# Fitting a nanobody to a homeobox protein

The helices at this site mix oily, aromatic side chains with charged ones. A binder has to cover the greasy patches without burying nearby polar groups that have no partner. The target is a homeobox domain-containing protein from Rotaria magnacalcarata, and the binder is a nanobody.

Target sequence: MDYYYTSCEFFTQCATVTLRVYLEITNVEKKLTDEQVQYLHEYYTMNQIPEPIEIDAIAKHWNIDDFDLSNWFFSRYMIDRAVEQRRFEAKRIAA

Starting nanobody: QVQLQESGGGLVQAGGSLRLSCAASGSTSGIDAMGWYRQAPGKLRELVAAITSNGLTLYADSVKGRFTISRDNAKNTVYLQMNSLKAEDTAVYYCNALAKEGGRYYMYWGQGTQVTVSS

In silico complex, binder last:
């Protein structure tokens, strides 16, 4: 038997998971320079969702753990989904 | 609705390997991400690994370098290859899926599969 939360948003009702993605961003950024952090945010804004091979190339260039970089992009992607859902709920309540 | 079916759990010696599978069925077009969580007795369920429909991955620090998540989009199936298993990996492993339906994201869970790592 499958179950689900019909009124539960992934990031709202699963607070542990939501906190996990914000903590992951912070944890990865602690390992980077301010310039590298700025580059990641600009890269994400312009390119949105990099292919895995592009993530590997950046990690190799910076000589950093590609798992950390992939975790950063995954978490950044999930934050955008949380923002999208909050905008949807705000419009539904206002209507 | 999305239904999730896990398989591949069992008993394995420390240092060994195991591969978990999770097949999604039902209304799968909205699936945005799939992943694996695990729960040991008396502990909170924790994220192990996840993958988005476009291939972005996340791994818990405790498993990176040992576990690999992958996805077969044609089959709506995700896999967790678990290598160099340790006693602390003993848990019930749950597949989950994040799906967008009618403008909202919902989380679906499988029934779970037991992984037991013996010394």
């Amino acid at each position: 038997m499958d179950y689900y939360y019909t009124s539960c948003e992934f990031f709202t009702q699963c607070a542990t998971v939501t906190l996990r993605v914000y903590l992951e961003i912070t944890n990865v950024e602690k390992k980077l320079t301010d310039e590298q952090v700025q580059y990641l945010h600009e890269y994400y804004t312009m390119n949105q969702i990099p292919e895995p091979i592009e993530i590997d190339a950046i990690a190799k260039h910076w000589n950093i753990d590609d798992f950390d970089l992939s975790n950063w992009f995954f978490s950044r992607y999930m934050i955008d989904r949380a923002v999208e859902q909050r905008r949807f709920e705000a419009k539904r309540i206002a209507a | 609705q999305v239904q999730l079916q896990e398989s591949g759990g069992g008993l394995v010696q420390a240092g060994g390997s195991l591969r978990l599978s999770c097949a999604a069925s039902g209304s799968t077009s909205g699936i945005d991400a799939m992943g694996w969580y695990r729960q040991a007795p008396g502990k909170l369920r924790e994220l192990v690994a996840a993958i988005t429909s476009n291939g972005l991955t996340l791994y818990a620090d405790s498993v990176k370098g040992r576990f690999t998540i992958s996805r077969d989009n044609a089959k709506n199936t995700v896999y967790l290859q678990m290598n160099s298993l340790k006693a602390e990996d003993t848990a019930v492993y749950y597949c989950n899926a994040l799906a967008k339906e009618g403008g909202r994201y919902y989380m679906y869970w499988g029934q779970g599969t037991q992984v037991t790592v013996s010394s």

All structures and changes in binding here are predicted, not measured. Numbering runs sequentially along each chain and follows no antibody scheme.

## The loops along the helical face

We begin with D32->Q and Y108->D. The binder's D32 hydrogen-bonds to target Y77, and its Y108 rests on target Y4. Following these replacements, the target is predicted to be bound worse than by the starting design. No reliable pose emerges, so the contacts offer no explanation.

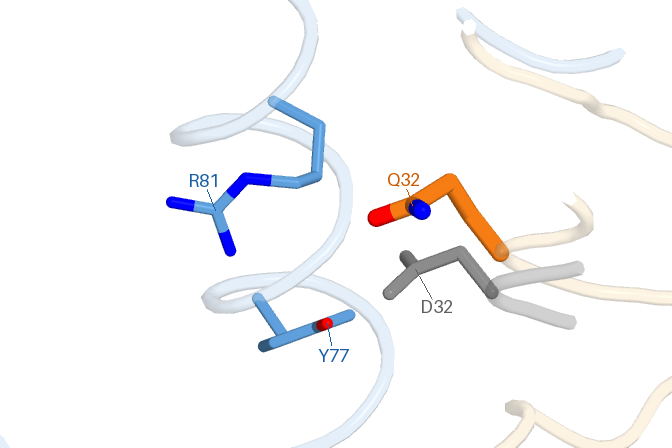
D32->Q near target Y77 and R81, with the old side chain gray, the new one orange and target residues blue. The close-ups each come from a single predicted structure, whose polar contacts are dashed; the discussion ignores those that don't recur across predictions.

Next come T52->A and R104->P. T52 lies against target F74 and Y77, while R104 touches target F88 and forms a salt bridge with E89. Judged against the current lead, still the starting design, the pair confers diminished predicted binding. The pose is uncertain, though lost side-chain contact or a proline-stiffened loop could contribute.

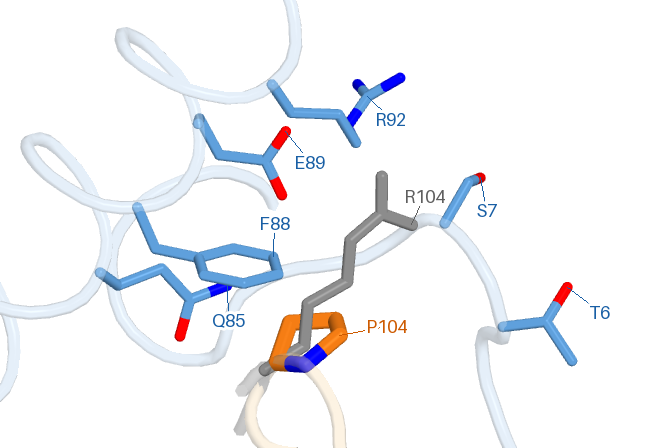
R104->P, laid onto the earlier pose, near target Q85, F88, E89 and R92.

K100->N and Y108->L alter the lysine paired with target E84 and the tyrosine on target Y4. In the modelled complex, this is an affinity-reducing change. The binder cannot be placed reliably, but asparagine has no charge to sustain that salt bridge.

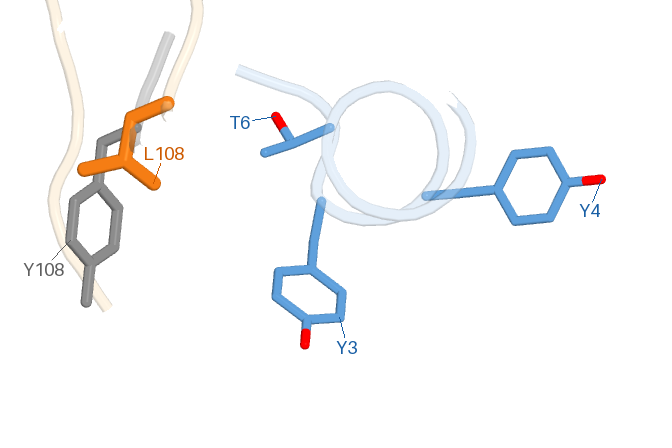
Y108->L beside target Y3, Y4 and T6.

L58->V shortens a leucine touching target N71 and F74, and Y106->R replaces a tyrosine grazing target Y4 and Y5. Here's the deal: this variant is predicted to bind worse. Its pose is unresolved, though valine may simply reach too little of the surface.

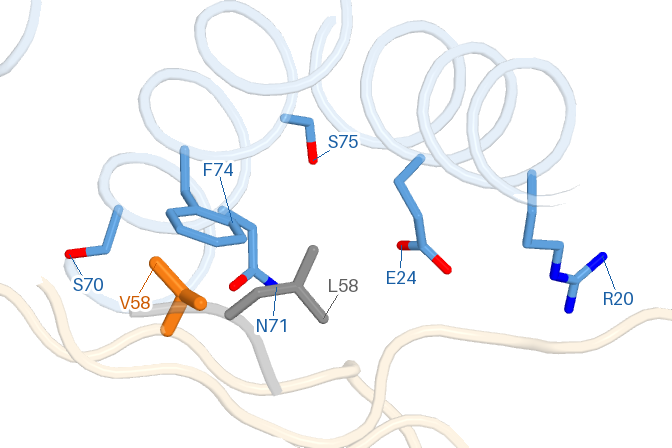
L58->V near target E24, N71 and F74.

L58->F revisits that leucine, alongside G103->Y at a glycine that only skims target F88. Following these replacements, the target is predicted to be bound far better, and this becomes the current lead. F58 keeps target N71 and F74 and reaches E24, while Y103 covers target F88, E89 and R92. The pose shifts, bringing CDR3 against target E9 and F10. Both rings plausibly bury more surface, but their contributions cannot be separated.

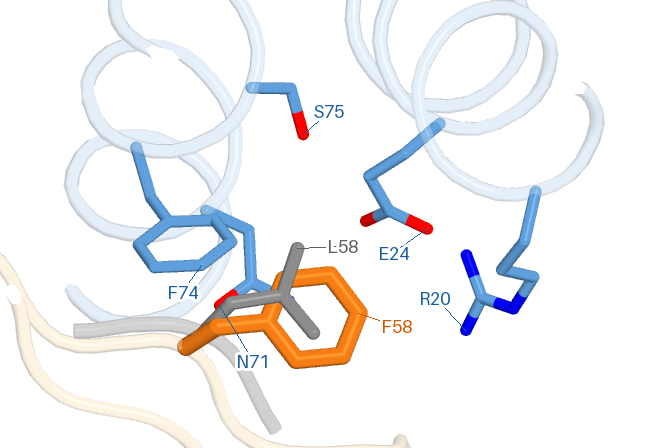
L58->F among target R20, E24, N71, F74 and S75.

## The S70 edge and CDR3

T57->V alters a threonine that hydrogen-bonds to target S70 through both backbone and side chain, while Y103->G removes the ring on target F88. Judged against the current lead, the pair confers sharply diminished predicted binding. No dependable pose results, and either loss could matter.

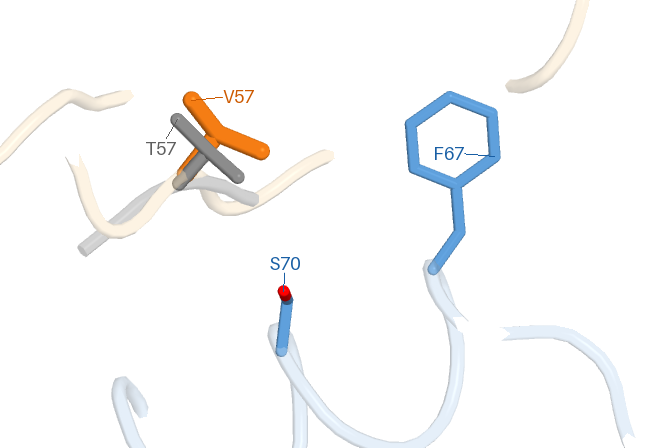
T57->V beside target F67 and S70.

T57->V now comes with M107->H. In the current lead, M107 touches target F10 and V17 and makes a backbone hydrogen bond with C8. This change is predicted to reduce affinity. V57 keeps only its backbone bond to target S70, H107 finds no steady partner, and the pose shifts. Valine's lack of a hydroxyl is one plausible cost.

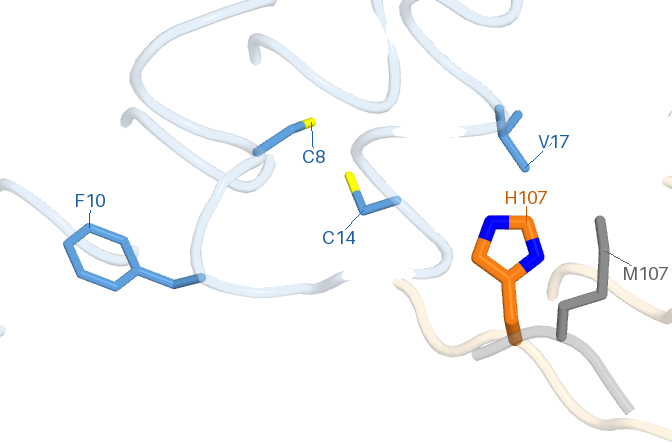
M107->H near target C8, F10, C14 and V17.

Another step pairs T57->V with R104->G, where the arginine forms salt bridges with target E9 and E89. This variant is expected to bind worse. G104 merely brushes target Q85 and F88, the pose moves, and V57 again lacks the side-chain bond. T57->V is a recurring suspect, though it never appears alone.

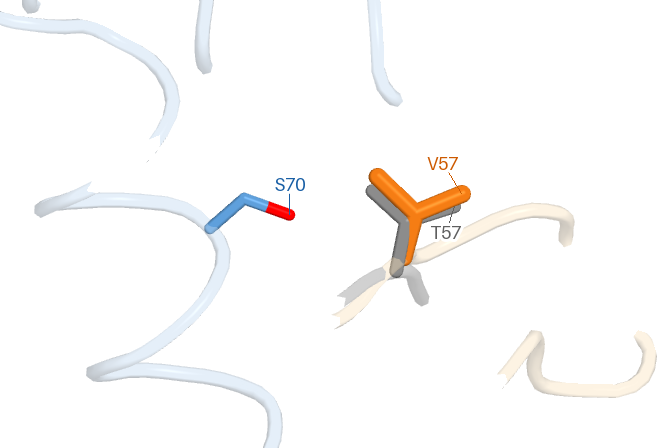
T57->V next to target S70.

## Around the target's F74 and Y77

T52->V changes the threonine on target F74 and Y77, and Y108->L changes a tyrosine now resting on target S7. Following these replacements, the target is predicted to be bound far worse. V52 keeps both aromatic neighbours, L108 hardly reaches target T6, and binder T57 loses its side-chain bond to target S70. These modest differences do not fully explain so large a drop.

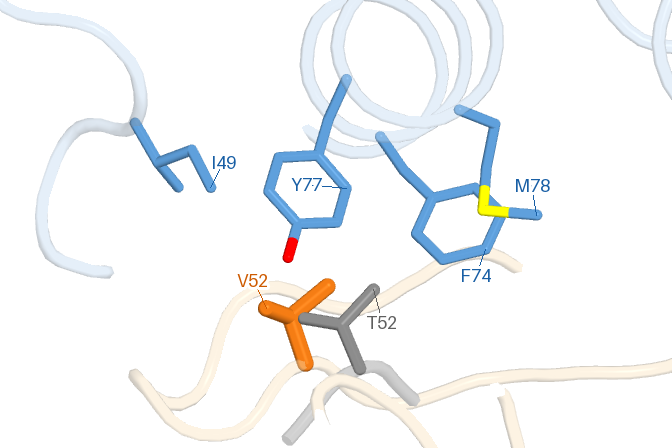
T52->V among target I49, F74, Y77 and M78.

D32->N neutralizes the partner of target Y77, while F58->L withdraws the ring from target E24, N71 and F74. Judged against the current lead, predicted binding is greatly diminished. Without a trustworthy pose, lost charge and lost bulk both remain candidates.

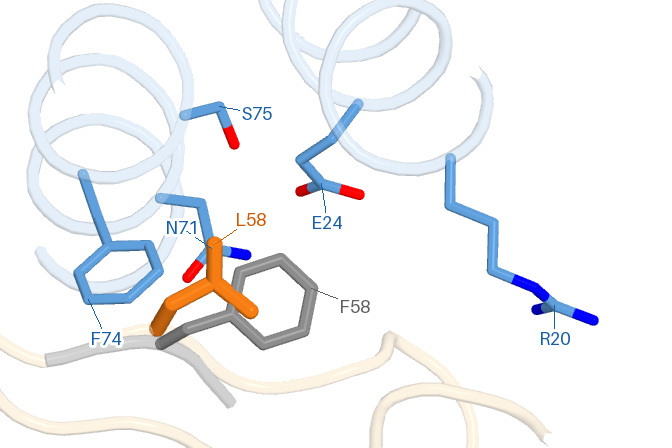
F58->L near target E24, N71 and F74.

A33->V enlarges an alanine in faint contact with target M78, and L56->M replaces a leucine against target F73, F74 and Y77. In the modelled complex, this change enhances affinity, and it becomes the current lead. V33 reaches target F74, while M56 keeps the leucine's partners and adds target I55. Together they probably fill this hydrophobic patch more snugly.

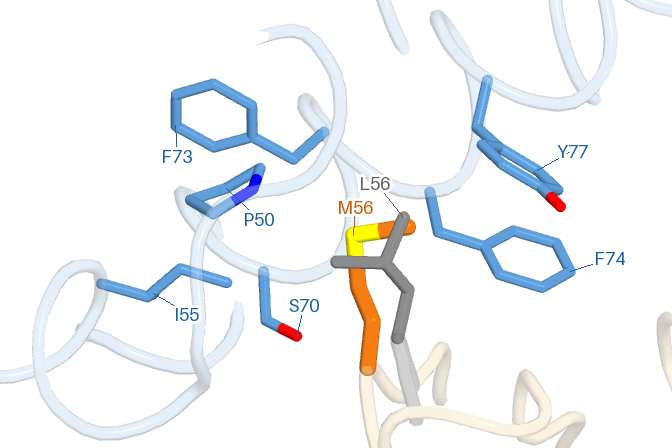
L56->M among target P50, I55, F73, F74 and Y77.

G55->I adds bulk where glycine grazes target P52, and F58->T replaces the ring on target E24, N71 and F74. Here the prediction is for far worse binding. The binder's I55 finds no lasting contact. T58 hydrogen-bonds to target N71 but no longer reaches E24, and binder T57 loses its backbone bond to target S70. The new polar bond apparently cannot offset a smaller side chain, a less flexible turn, or both.

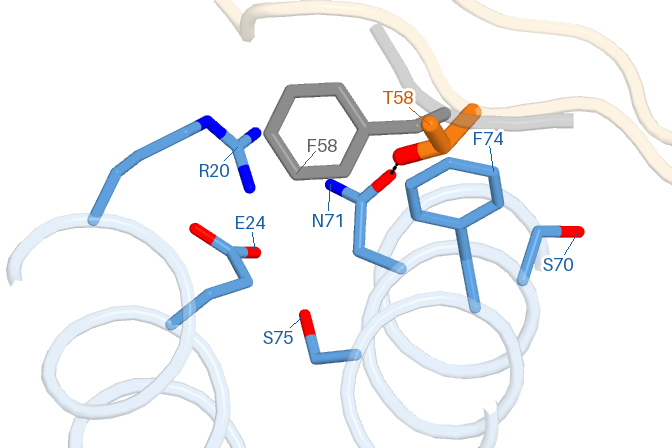
F58->T near target E24, S70, N71 and F74.

I51->P replaces a residue scarcely touching target F74, while N54->S shortens one that contacts target I49 and hydrogen-bonds to the P50 backbone. Following these replacements, the target is predicted to be bound far worse. The pose is unresolved. Proline may distort the strand entering CDR2, and serine may fall short of the target backbone.

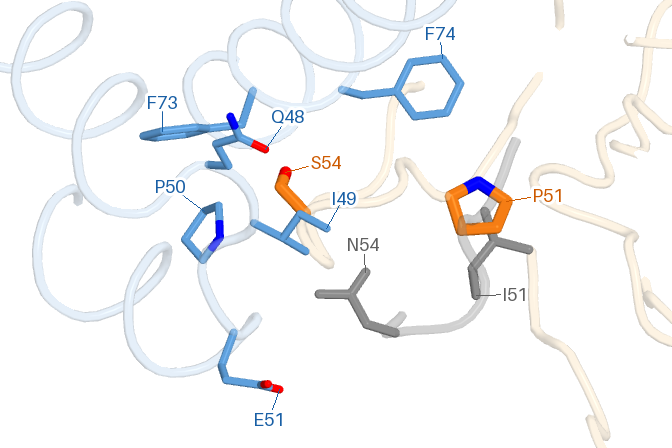
N54->S and I51->P, laid onto the earlier pose, near target I49, P50 and F74.

## CDR3 and the target's F88

R104->G and M107->H now come together. R104 pairs with target E89 but sits near the like-charged R92, while M107 touches target F10, C14 and V17. Judged against the current lead, the pair confers improved predicted binding and takes its place.

Neither new residue makes much contact. Instead the pose shifts: binder N54 gains a bond to the backbone of target I49, and binder L98 meets target R81, although binder K100 loses its salt bridge. Relieved repulsion or a freer loop may help, but the contacts do not settle it. Each replacement fared worse alongside T57->V in an earlier lead, so context seems to matter.

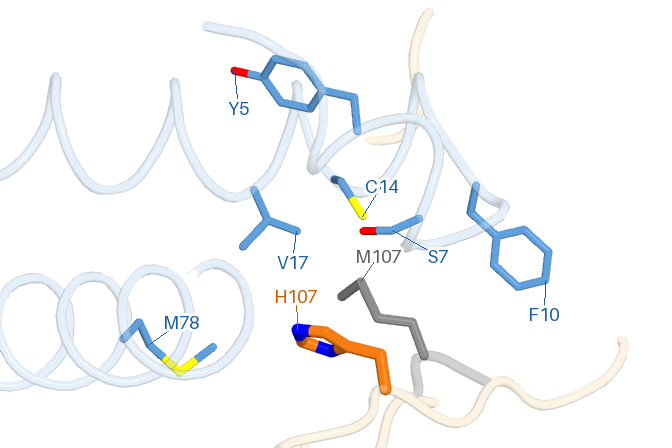
M107->H near target F10, C14, V17 and M78.

L98->P alters the leucine on target M78 and R81, and Y103->L changes the tyrosine on target F88. In the modelled complex, this is an affinity-reducing change. L103 still touches target F88 and binder K100 regains its salt bridge, but P98 has no steady contact, making it the likelier cause.

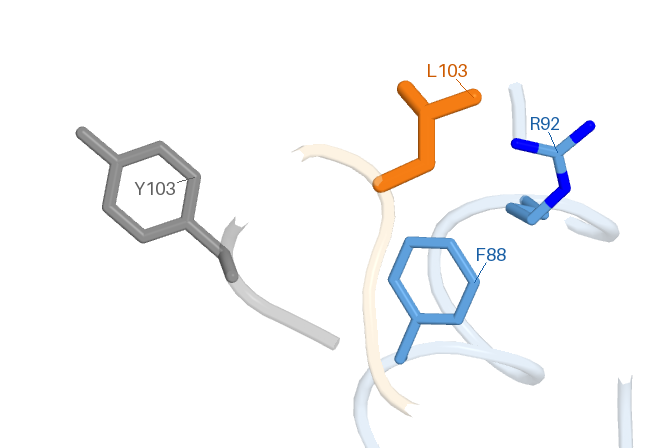
Y103->L near target F88 and R92, with the old binder laid onto the new pose.

Y103->I and G104->Q change the tyrosine on target F88 and the glycine skimming target Q85 and F88. This variant is predicted to bind about the same, so the current lead stays. Both new side chains touch target F88, suggesting that this pair of positions can cover it without a ring.

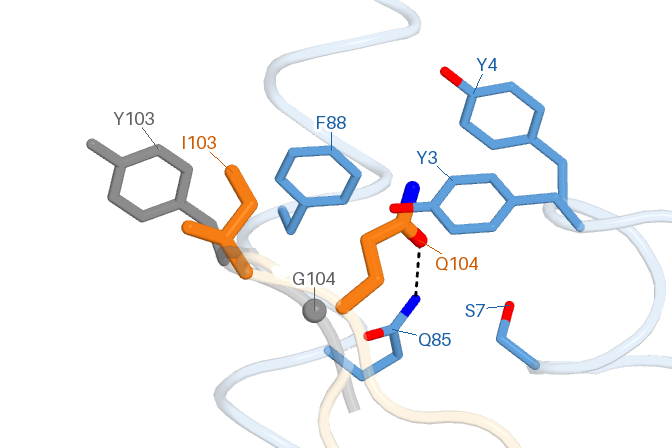
Y103->I and G104->Q near target Q85 and F88.

## The whole interface

The best design carries A33->V, L56->M, L58->F, G103->Y, R104->G and M107->H. It has a confidently modelled interface and is predicted to bind far better than the start.

Final nanobody: QVQLQESGGGLVQAGGSLRLSCAASGSTSGIDVMGWYRQAPGKLRELVAAITSNGMTFYADSVKGRFTISRDNAKNTVYLQMNSLKAEDTAVYYCNALAKEGYGYYHYWGQGTQVTVSS

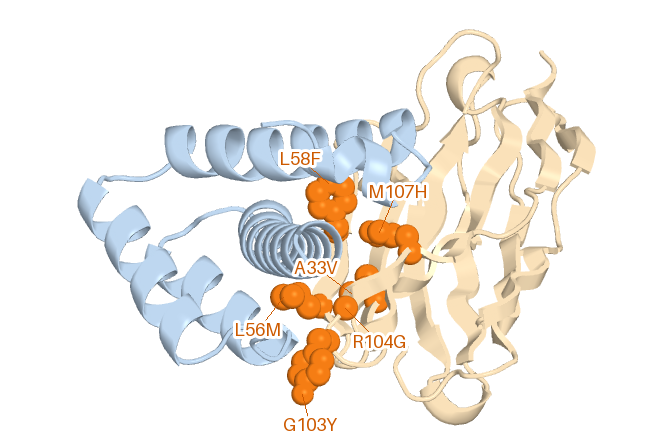
The final complex, with the target pale blue, the binder pale orange and side chains that differ from the start as orange spheres.

The predictions favor hydrophobic coverage around target F74, supplied by binder V33, M56 and an aromatic F58. They also favor leucine at binder position 98 against target M78 and R81, and a substantial side chain at 103 against target F88. Binder position 104 can do without a positive charge.

Around that core, the favored designs keep the binder's polar residues: D32 at target Y77, T52 at F74, N54 at the I49 and P50 backbone, and T57 at S70. The binder's Y59, K64 and Y105 also hold contacts throughout the best design's footprint, but are never varied.

Because the replacements come in pairs, the warnings are tentative. The predictions disfavor smaller side chains at binder position 58, valine for T52 or T57, bulk at G55, replacing Y108, and proline in the contact loops.